The TubC N-terminal docking domain-containing protein from Gemmata posed a problem of mixed chemistry. Its site combined an exposed strand edge, offering backbone hydrogen bonds, with a helical surface where charged side chains lay among nonpolar ones.

Target sequence: MTTTAILTVPDLLSDLDAAGVRLWSESGNIHYRSPSPLGPELRDAIIASKPELLVHLAEWDGAEAIRLEQEADGLVESLGILANDPVIQEAADRCVHAHHRNDMTGVRAACAVVEDRARKLAKGRNAA

Starting 63-residue minibinder: MDELEALVAEFEEEMAQAIYEIVDSDGELDDDERAAIEARGREIAEFDLQPQLRRYRYLHRSR

Backbone model:
């Protein structure tokens, strides 16, 4: 059995997201919000990855993430696009999870997909 | 609208029942430290709610 004493930071963040655990940093410490007591395996993994997690969390900009998300939603609304489109729904779901993982690149990518898809749908509506 | 109200109510209950800790503290926090962690955690949760509200609106906007 392979020891998983160190998950990659993306894999750990994915596991934390699946468990509903939200991290942030404060004064060189990792804080969390969890729906239930943090299991020993996740706790040990966070401790083992603390330096990398602190760097990752310091790069997160929640206000910018919200701005991007609001901009994408505003475009969808302004174009009158039906939000039941499966590409838009899937990108919005990815965005929720990227936001929960403090993944700035993921938020940007998901928002870009929403915007690009909304523009394509608006163009197709007019072309018909 | 009832669906958005239900989402917000569920979110508020989750925040009220959530555990807020420092990973390395082994759960030993004084009252001031615990209050500060909870206040910051709730602030972050309000930011986290925004993409969830958008996702719900996308699922239900045209229905």

The binder paired its strand with that edge and laid its second helix across the target's sheet and helices. Each variant was built on the working design, the best one up to that point. All structures, and the direction of every shift in binding, came from computation and were not checked by experiment.

In I19E/D26E/P51Y, the replaced strand residue I19 had paired with target S34 and touched S36 and P37. Binder D26 had no steady contact, and P51, in the second helix, had met target E69, V96 and H99. The changes were predicted to leave the binder much weaker. E19 kept the pairing and formed a salt bridge with target R43, but Y51 lost target H99, and binder M15 and A18 left target R33. The new charge pair apparently could not offset disturbances elsewhere.

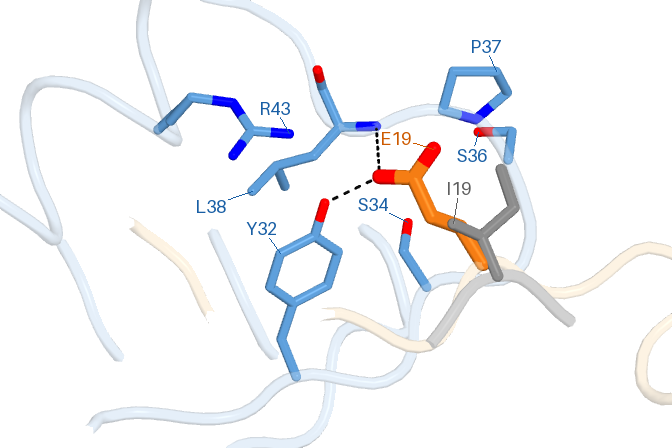
I19E is shown with the old side chain in gray, the new one in orange and target Y32, S34, P37 and R43 in blue. These views use one predicted model apiece and draw its polar contacts as dashes; only those that persist from model to model count as bonds in the text.

I37F/R54K altered the second helix, where I37 had touched target H31, and R54 had lain against target E69 and D73, hydrogen bonding to the E69 backbone. The pair likely made the modelled binder far looser than the working design. F37 added target W24, whereas K54 only grazed target Q70 and D73. Lysine may have replaced arginine's broad contact poorly, although F37 could also have contributed.

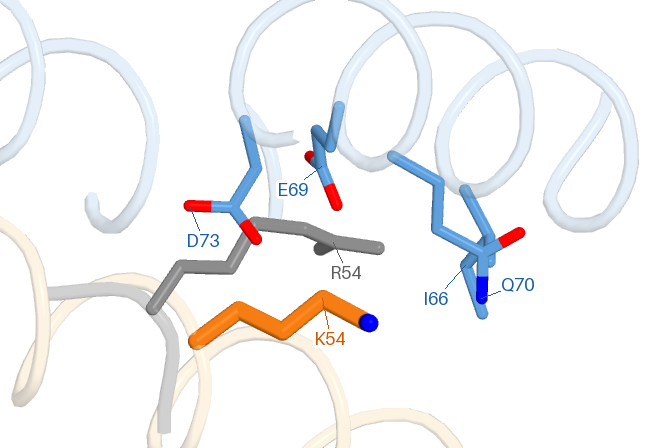
R54K is shown with target E69, Q70 and D73.

E21Q/V23I changed strand residue E21, paired with target Y32, and loop residue V23, which had made backbone hydrogen bonds to target I30 and R43 and nestled among I30, Y32, I46 and I47. Predicted binding resembled that of the working design. These contacts survived, with I23 also resting against target R43, as might be expected of conservative changes.

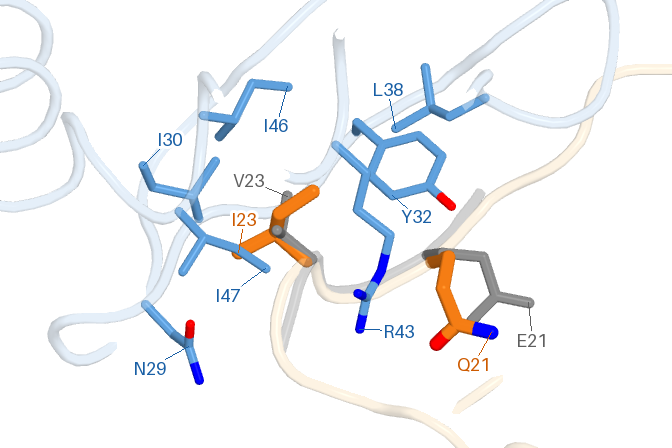
V23I and E21Q are shown with target I30, Y32, R43, I46 and I47.

P51I/R54G replaced the proline facing target E69, V96 and H99 and the arginine beside target E69 and D73. The computed association was weaker than in the working design. I51 traded target V96 for I66, G54 scarcely reached target D73, and binder D48 lost its hydrogen bond to target H99. Glycine plausibly cost both contact area and helix stability.

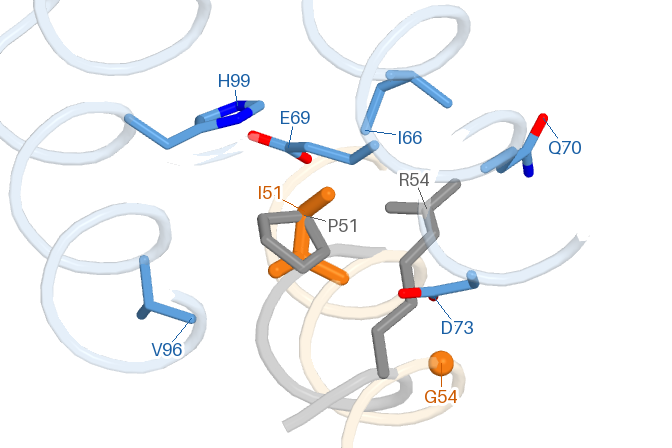
P51I and R54G are shown with target I66, E69, D73, V96 and H99.

A18Y/F47W enlarged a loop residue touching target R33 and a helix residue covering target G62 and I66. This variant was predicted to be a much weaker binder than the working design. Y18 extended to target S34 and P35, W47 kept the same partners, and binder M15 lost target R33. These contacts did not explain so large a drop.

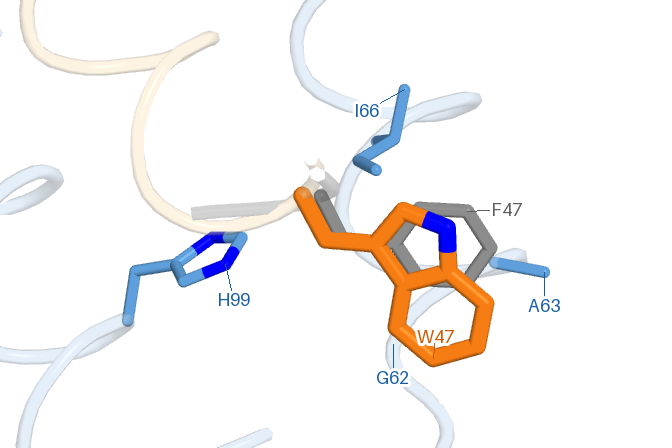
F47W is shown with target G62, A63, I66 and H99.

E21A/R55S trimmed the glutamate beside target Y32 and a helix arginine that had touched target V96 and formed a salt bridge with D93. The changes left an equally good binder in the prediction. A21 kept its backbone pairing, while S55 made only glancing contact. Neither original charge therefore seemed essential.

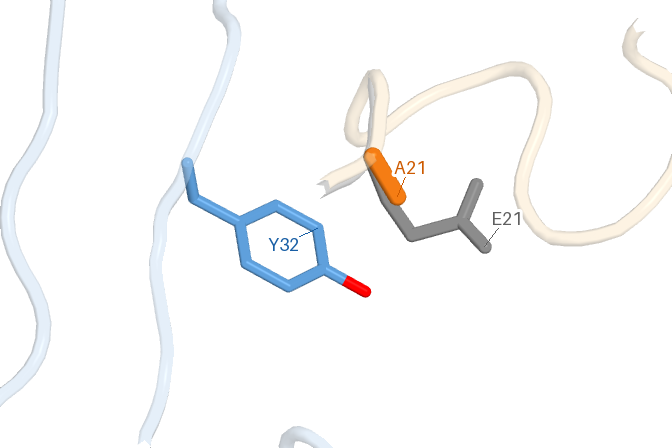
E21A is shown with target Y32.

P51A/Q52K changed the proline on target E69, V96 and H99 and its neighbour, which had brushed target V96. The modelled binder was likely looser than the working design. A51 only grazed target V96, and K52 found no steady partner, suggesting that alanine was too small to cover this patch.

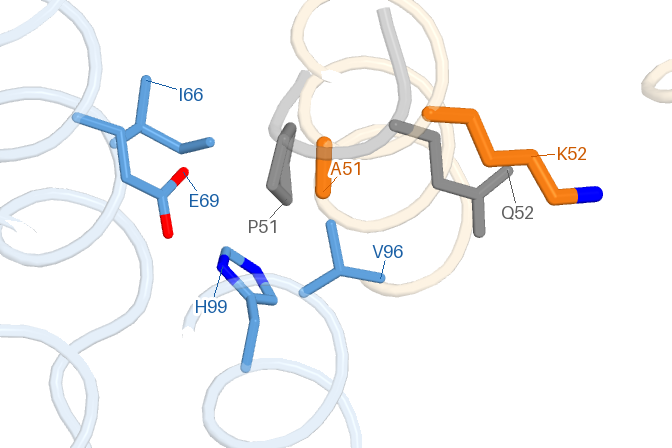
P51A and Q52K are shown with target E69, V96 and H99.

E21V/R40Q/A45G altered the strand partner of target Y32 and two helix residues, of which R40 had rested on target W24 and A45 had skimmed target R33. Predicted binding trailed far behind that of the working design. No reliable bound arrangement emerged, so contacts could not give the cause. Losing an arginine against an aromatic ring and putting glycine in a helix were both candidates.

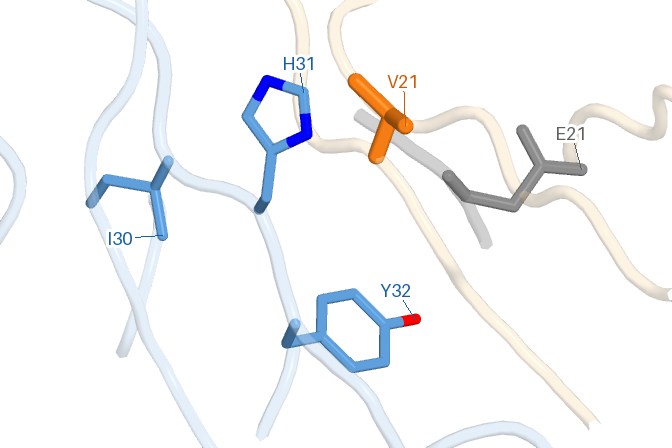
E21V is shown with target I30, H31 and Y32.

Y20D/R40Y/Q50S replaced residues that had touched target R33, W24 and I66, respectively. The computed association was much weaker than in the working design. The binder could not be placed with confidence. Lost packing by Y20 or R40 may have mattered, but neither change was isolated.

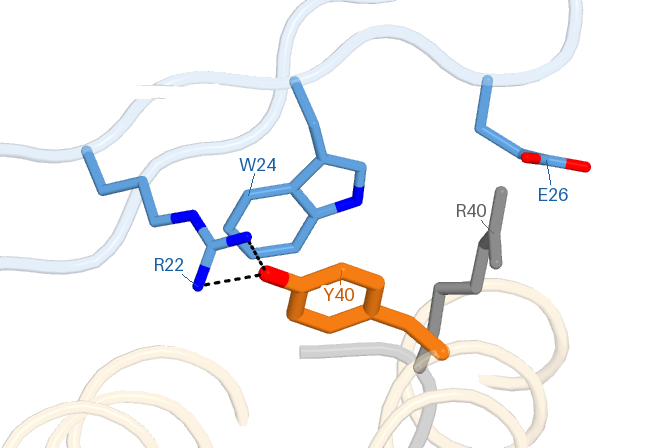
R40Y is shown with target R22, W24 and E26.

V23A/D26E shortened the valine lodged among target I30, Y32, I46 and I47 and lengthened a loop residue with no steady partner. This variant was predicted to be a far weaker binder than the working design. Its position on the target was unresolved. Alanine probably underfilled the nonpolar pocket, although D26E might have disturbed the loop.

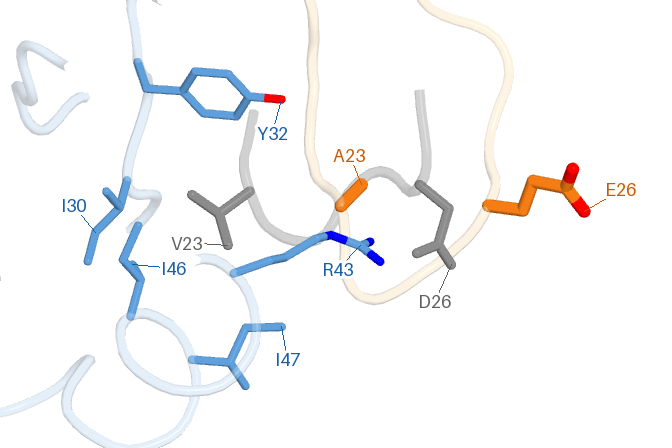
V23A and D26E are overlaid on the working design's pose, with target I30, Y32, I46 and I47.

M15V/I19P/R55A changed a first-helix contact with target R33, the strand partner of target S34 and the arginine paired with target D93. The changes were predicted to leave the binder much weaker. No dependable complex was obtained. Proline lacks an amide hydrogen and fits strands poorly, making disrupted pairing a reasonable inference.

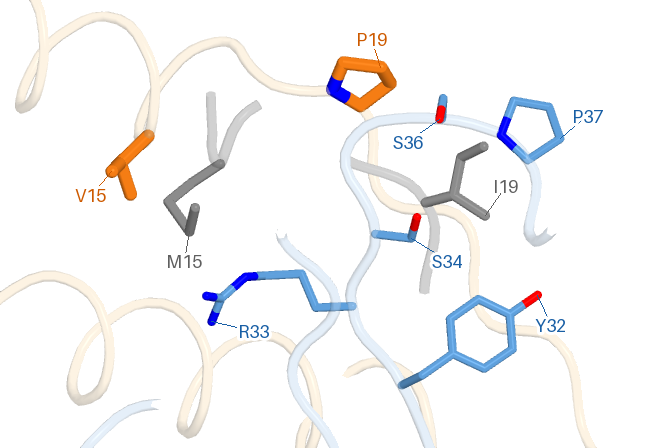
I19P and M15V are overlaid on the working design's pose, with target R33, S34, S36 and P37.

M15D/V23T/D26E replaced the methionine on target R33, the valine in the pocket by target I30 and the unengaged loop aspartate. The modelled binder was likely far looser than the working design. Its placement was again uncertain. Polar groups may have been costly where nonpolar side chains had packed, though the recurring D26E remained a possible cause.

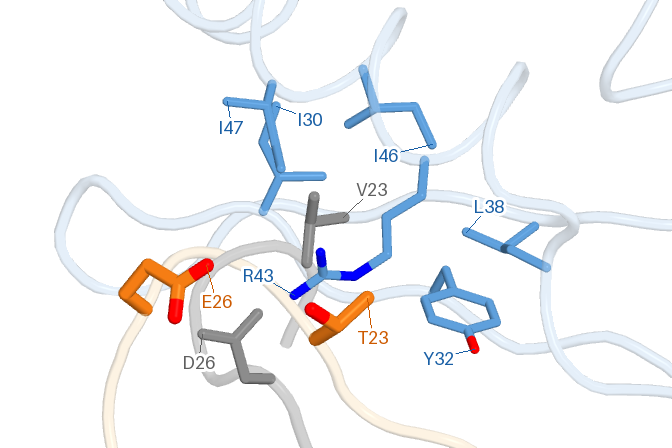
V23T and D26E are shown with target I30, Y32, I46 and I47.

E21Y/D24W put aromatic rings at the strand partner of target Y32 and at loop residue D24, which had touched target I47 and formed a salt bridge with K50. Predicted binding fell far short of that of the working design. No trustworthy contacts could be assigned. Tryptophan could not have kept the salt bridge, and either ring might have crowded the strand edge.

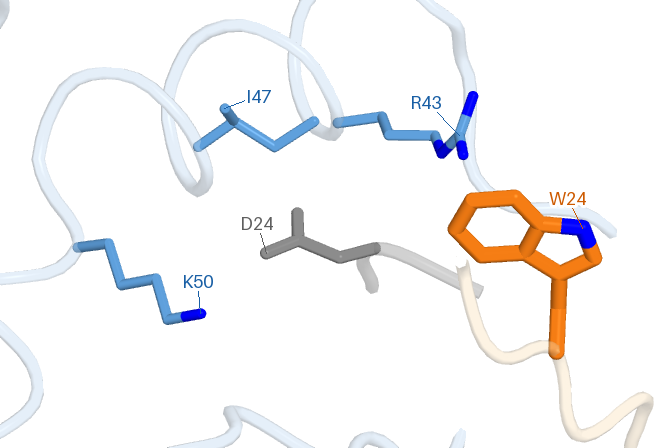
D24W is overlaid on the working design's pose, with target R43, I47 and K50.

I19Q/R40V/A45Y changed the isoleucine against target S36 and P37, the arginine on target W24 and the alanine near target R33. The computed association was far weaker than in the working design. Without a well-defined complex, lost packing could not be distinguished from crowding by the tyrosine.

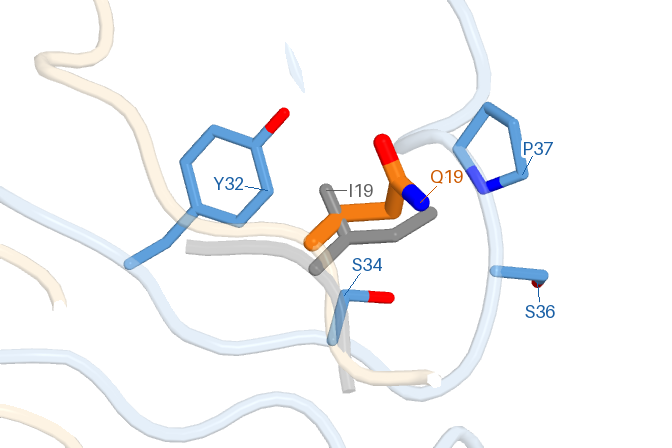
I19Q is shown with target Y32, S34, S36 and P37.

R54F/L59F/R61K lay toward the binder's C-terminus. R54 had contacted target E69 and D73, L59 had touched target Q89, and R61 had met target A83 and formed a salt bridge with D73. The variant was predicted to bind about as well as the working design. F54 lay against target A72, D73, A92, C95 and V114, F59 stayed on target Q89, and K61 disengaged, while binder R40 gained a salt bridge with target E26. New nonpolar packing may have balanced the lost polar contacts.

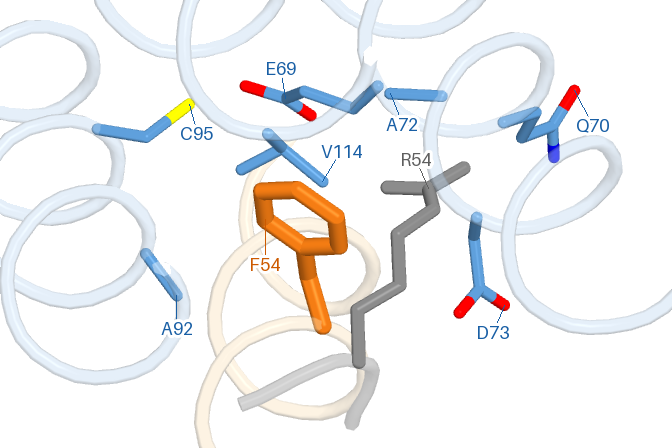
R54F is shown with target A72, D73, A92, C95 and V114.

Y20N/I22M changed the strand, where Y20 had leaned on target R33 and I22 on target N29 and H31. The pair was predicted to leave the binder much weaker. Both new residues kept those partners, so the contacts offered little explanation. Tyrosine and isoleucine favor strands, and their replacements may have supported that shape less well.

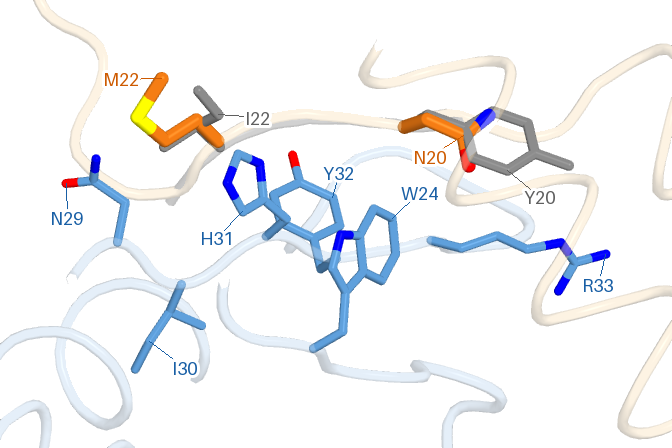
I22M and Y20N are shown with target N29, H31 and R33.

V23I/R61A enlarged the valine among target I30, Y32, I46 and I47 and removed the arginine on target D73 and A83. The modelled binder was likely tighter, and it replaced the starting sequence as the working design. I23 kept its backbone bonds and packed against target R43 in place of I47, while A61 touched target N84. A fuller pocket or a less crowded tail may have helped. Since V23I had brought no predicted gain alongside E21Q, it could not be credited alone.

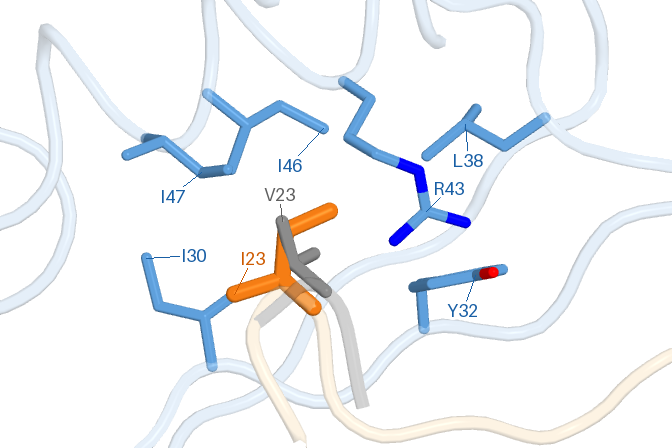
V23I is shown with target I30, Y32, R43, I46 and I47.

On that background, A18S/P51V/R55A changed the loop contact with target R33, the proline on target E69, V96 and H99, and the arginine on target D93 and V96. Predicted binding surpassed that of the working design, and all three changes were carried forward. S18 stayed on target R33, V51 met target C95, V96 and H99, and A55 touched target A92. Binder R54 exchanged its hydrogen bond to target E69 for a salt bridge with D73, which binder R57 gave up. Compact nonpolar side chains may have seated the helix better, though their separate effects were unknown.

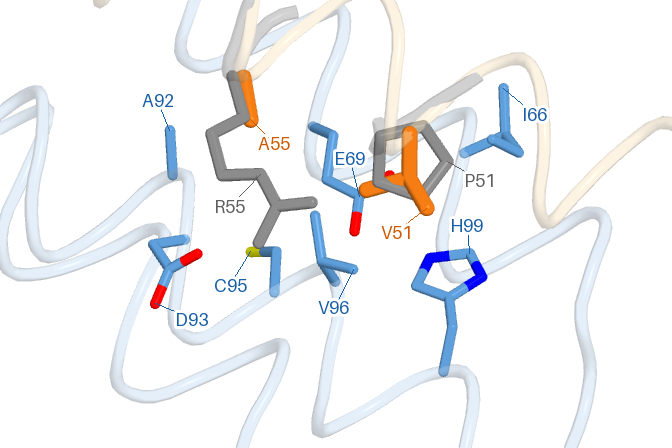
P51V and R55A are shown with target A92, D93, C95, V96 and H99.

F47Q/L59R replaced the ring covering target G62, A63 and I66 and a leucine whose backbone had hydrogen bonded to target Q89. The computed association was about as strong as in the working design, which was retained. Q47 kept only target I66, and R59 formed a salt bridge with target D93, possibly compensating for the reduced packing.

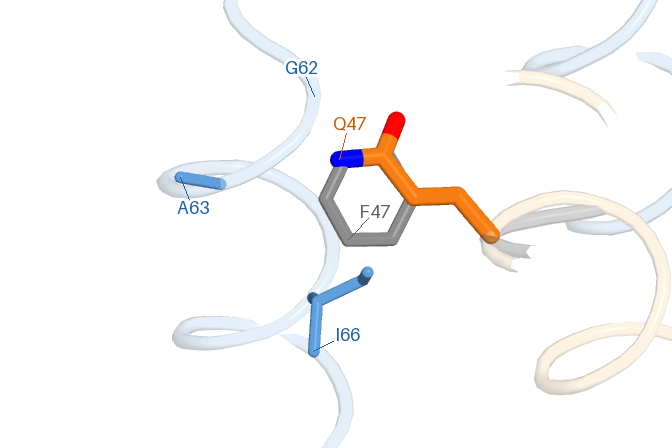
F47Q is shown with target G62, A63 and I66.

The best design overall carried A18S/V23I/P51V/R55A/R61A. It was predicted to bind far better than the starting design, with a confidently modelled interface.

Final sequence: MDELEALVAEFEEEMAQSIYEIIDSDGELDDDERAAIEARGREIAEFDLQVQLRAYRYLHASR

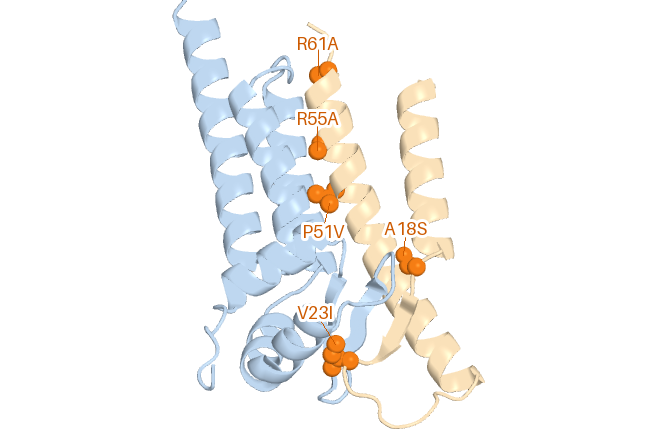
The final complex is shown with the target in pale blue, the binder in pale orange and the side chains that differ from the start as orange spheres.

Taken together, the predictions favored a binder whose positions 19, 21 and 23 paired through the backbone with target S34, Y32 and I30. They favored strand-forming side chains at binder I19, Y20 and I22, isoleucine or valine at 23 for the nonpolar pocket, and aspartate at 24 opposite target K50. Binder position 21 tolerated glutamine or alanine. The best design also kept M15 on target R33, R40 on target W24, D48 between target R22 and R33, and Y58 hydrogen bonded to target D73, although the last two were never varied.

Along the binder's second helix and tail, the predictions favored valine at 51 together with alanine at 55 and 61. Position 54 appeared to suit a broad side chain, either arginine reaching target D73 or phenylalanine reaching nearby nonpolar residues. The predictions argued against proline or polar replacements at 19 and 20, a small or polar residue at 23, glycine in the helix, and replacement of R40. Added aromatic bulk at 18, 21, 24, 37, 45, 47 or 51 also accompanied poor predicted binding, even where it created new contacts. Because every variant combined changes, each of these preferences remained an inference.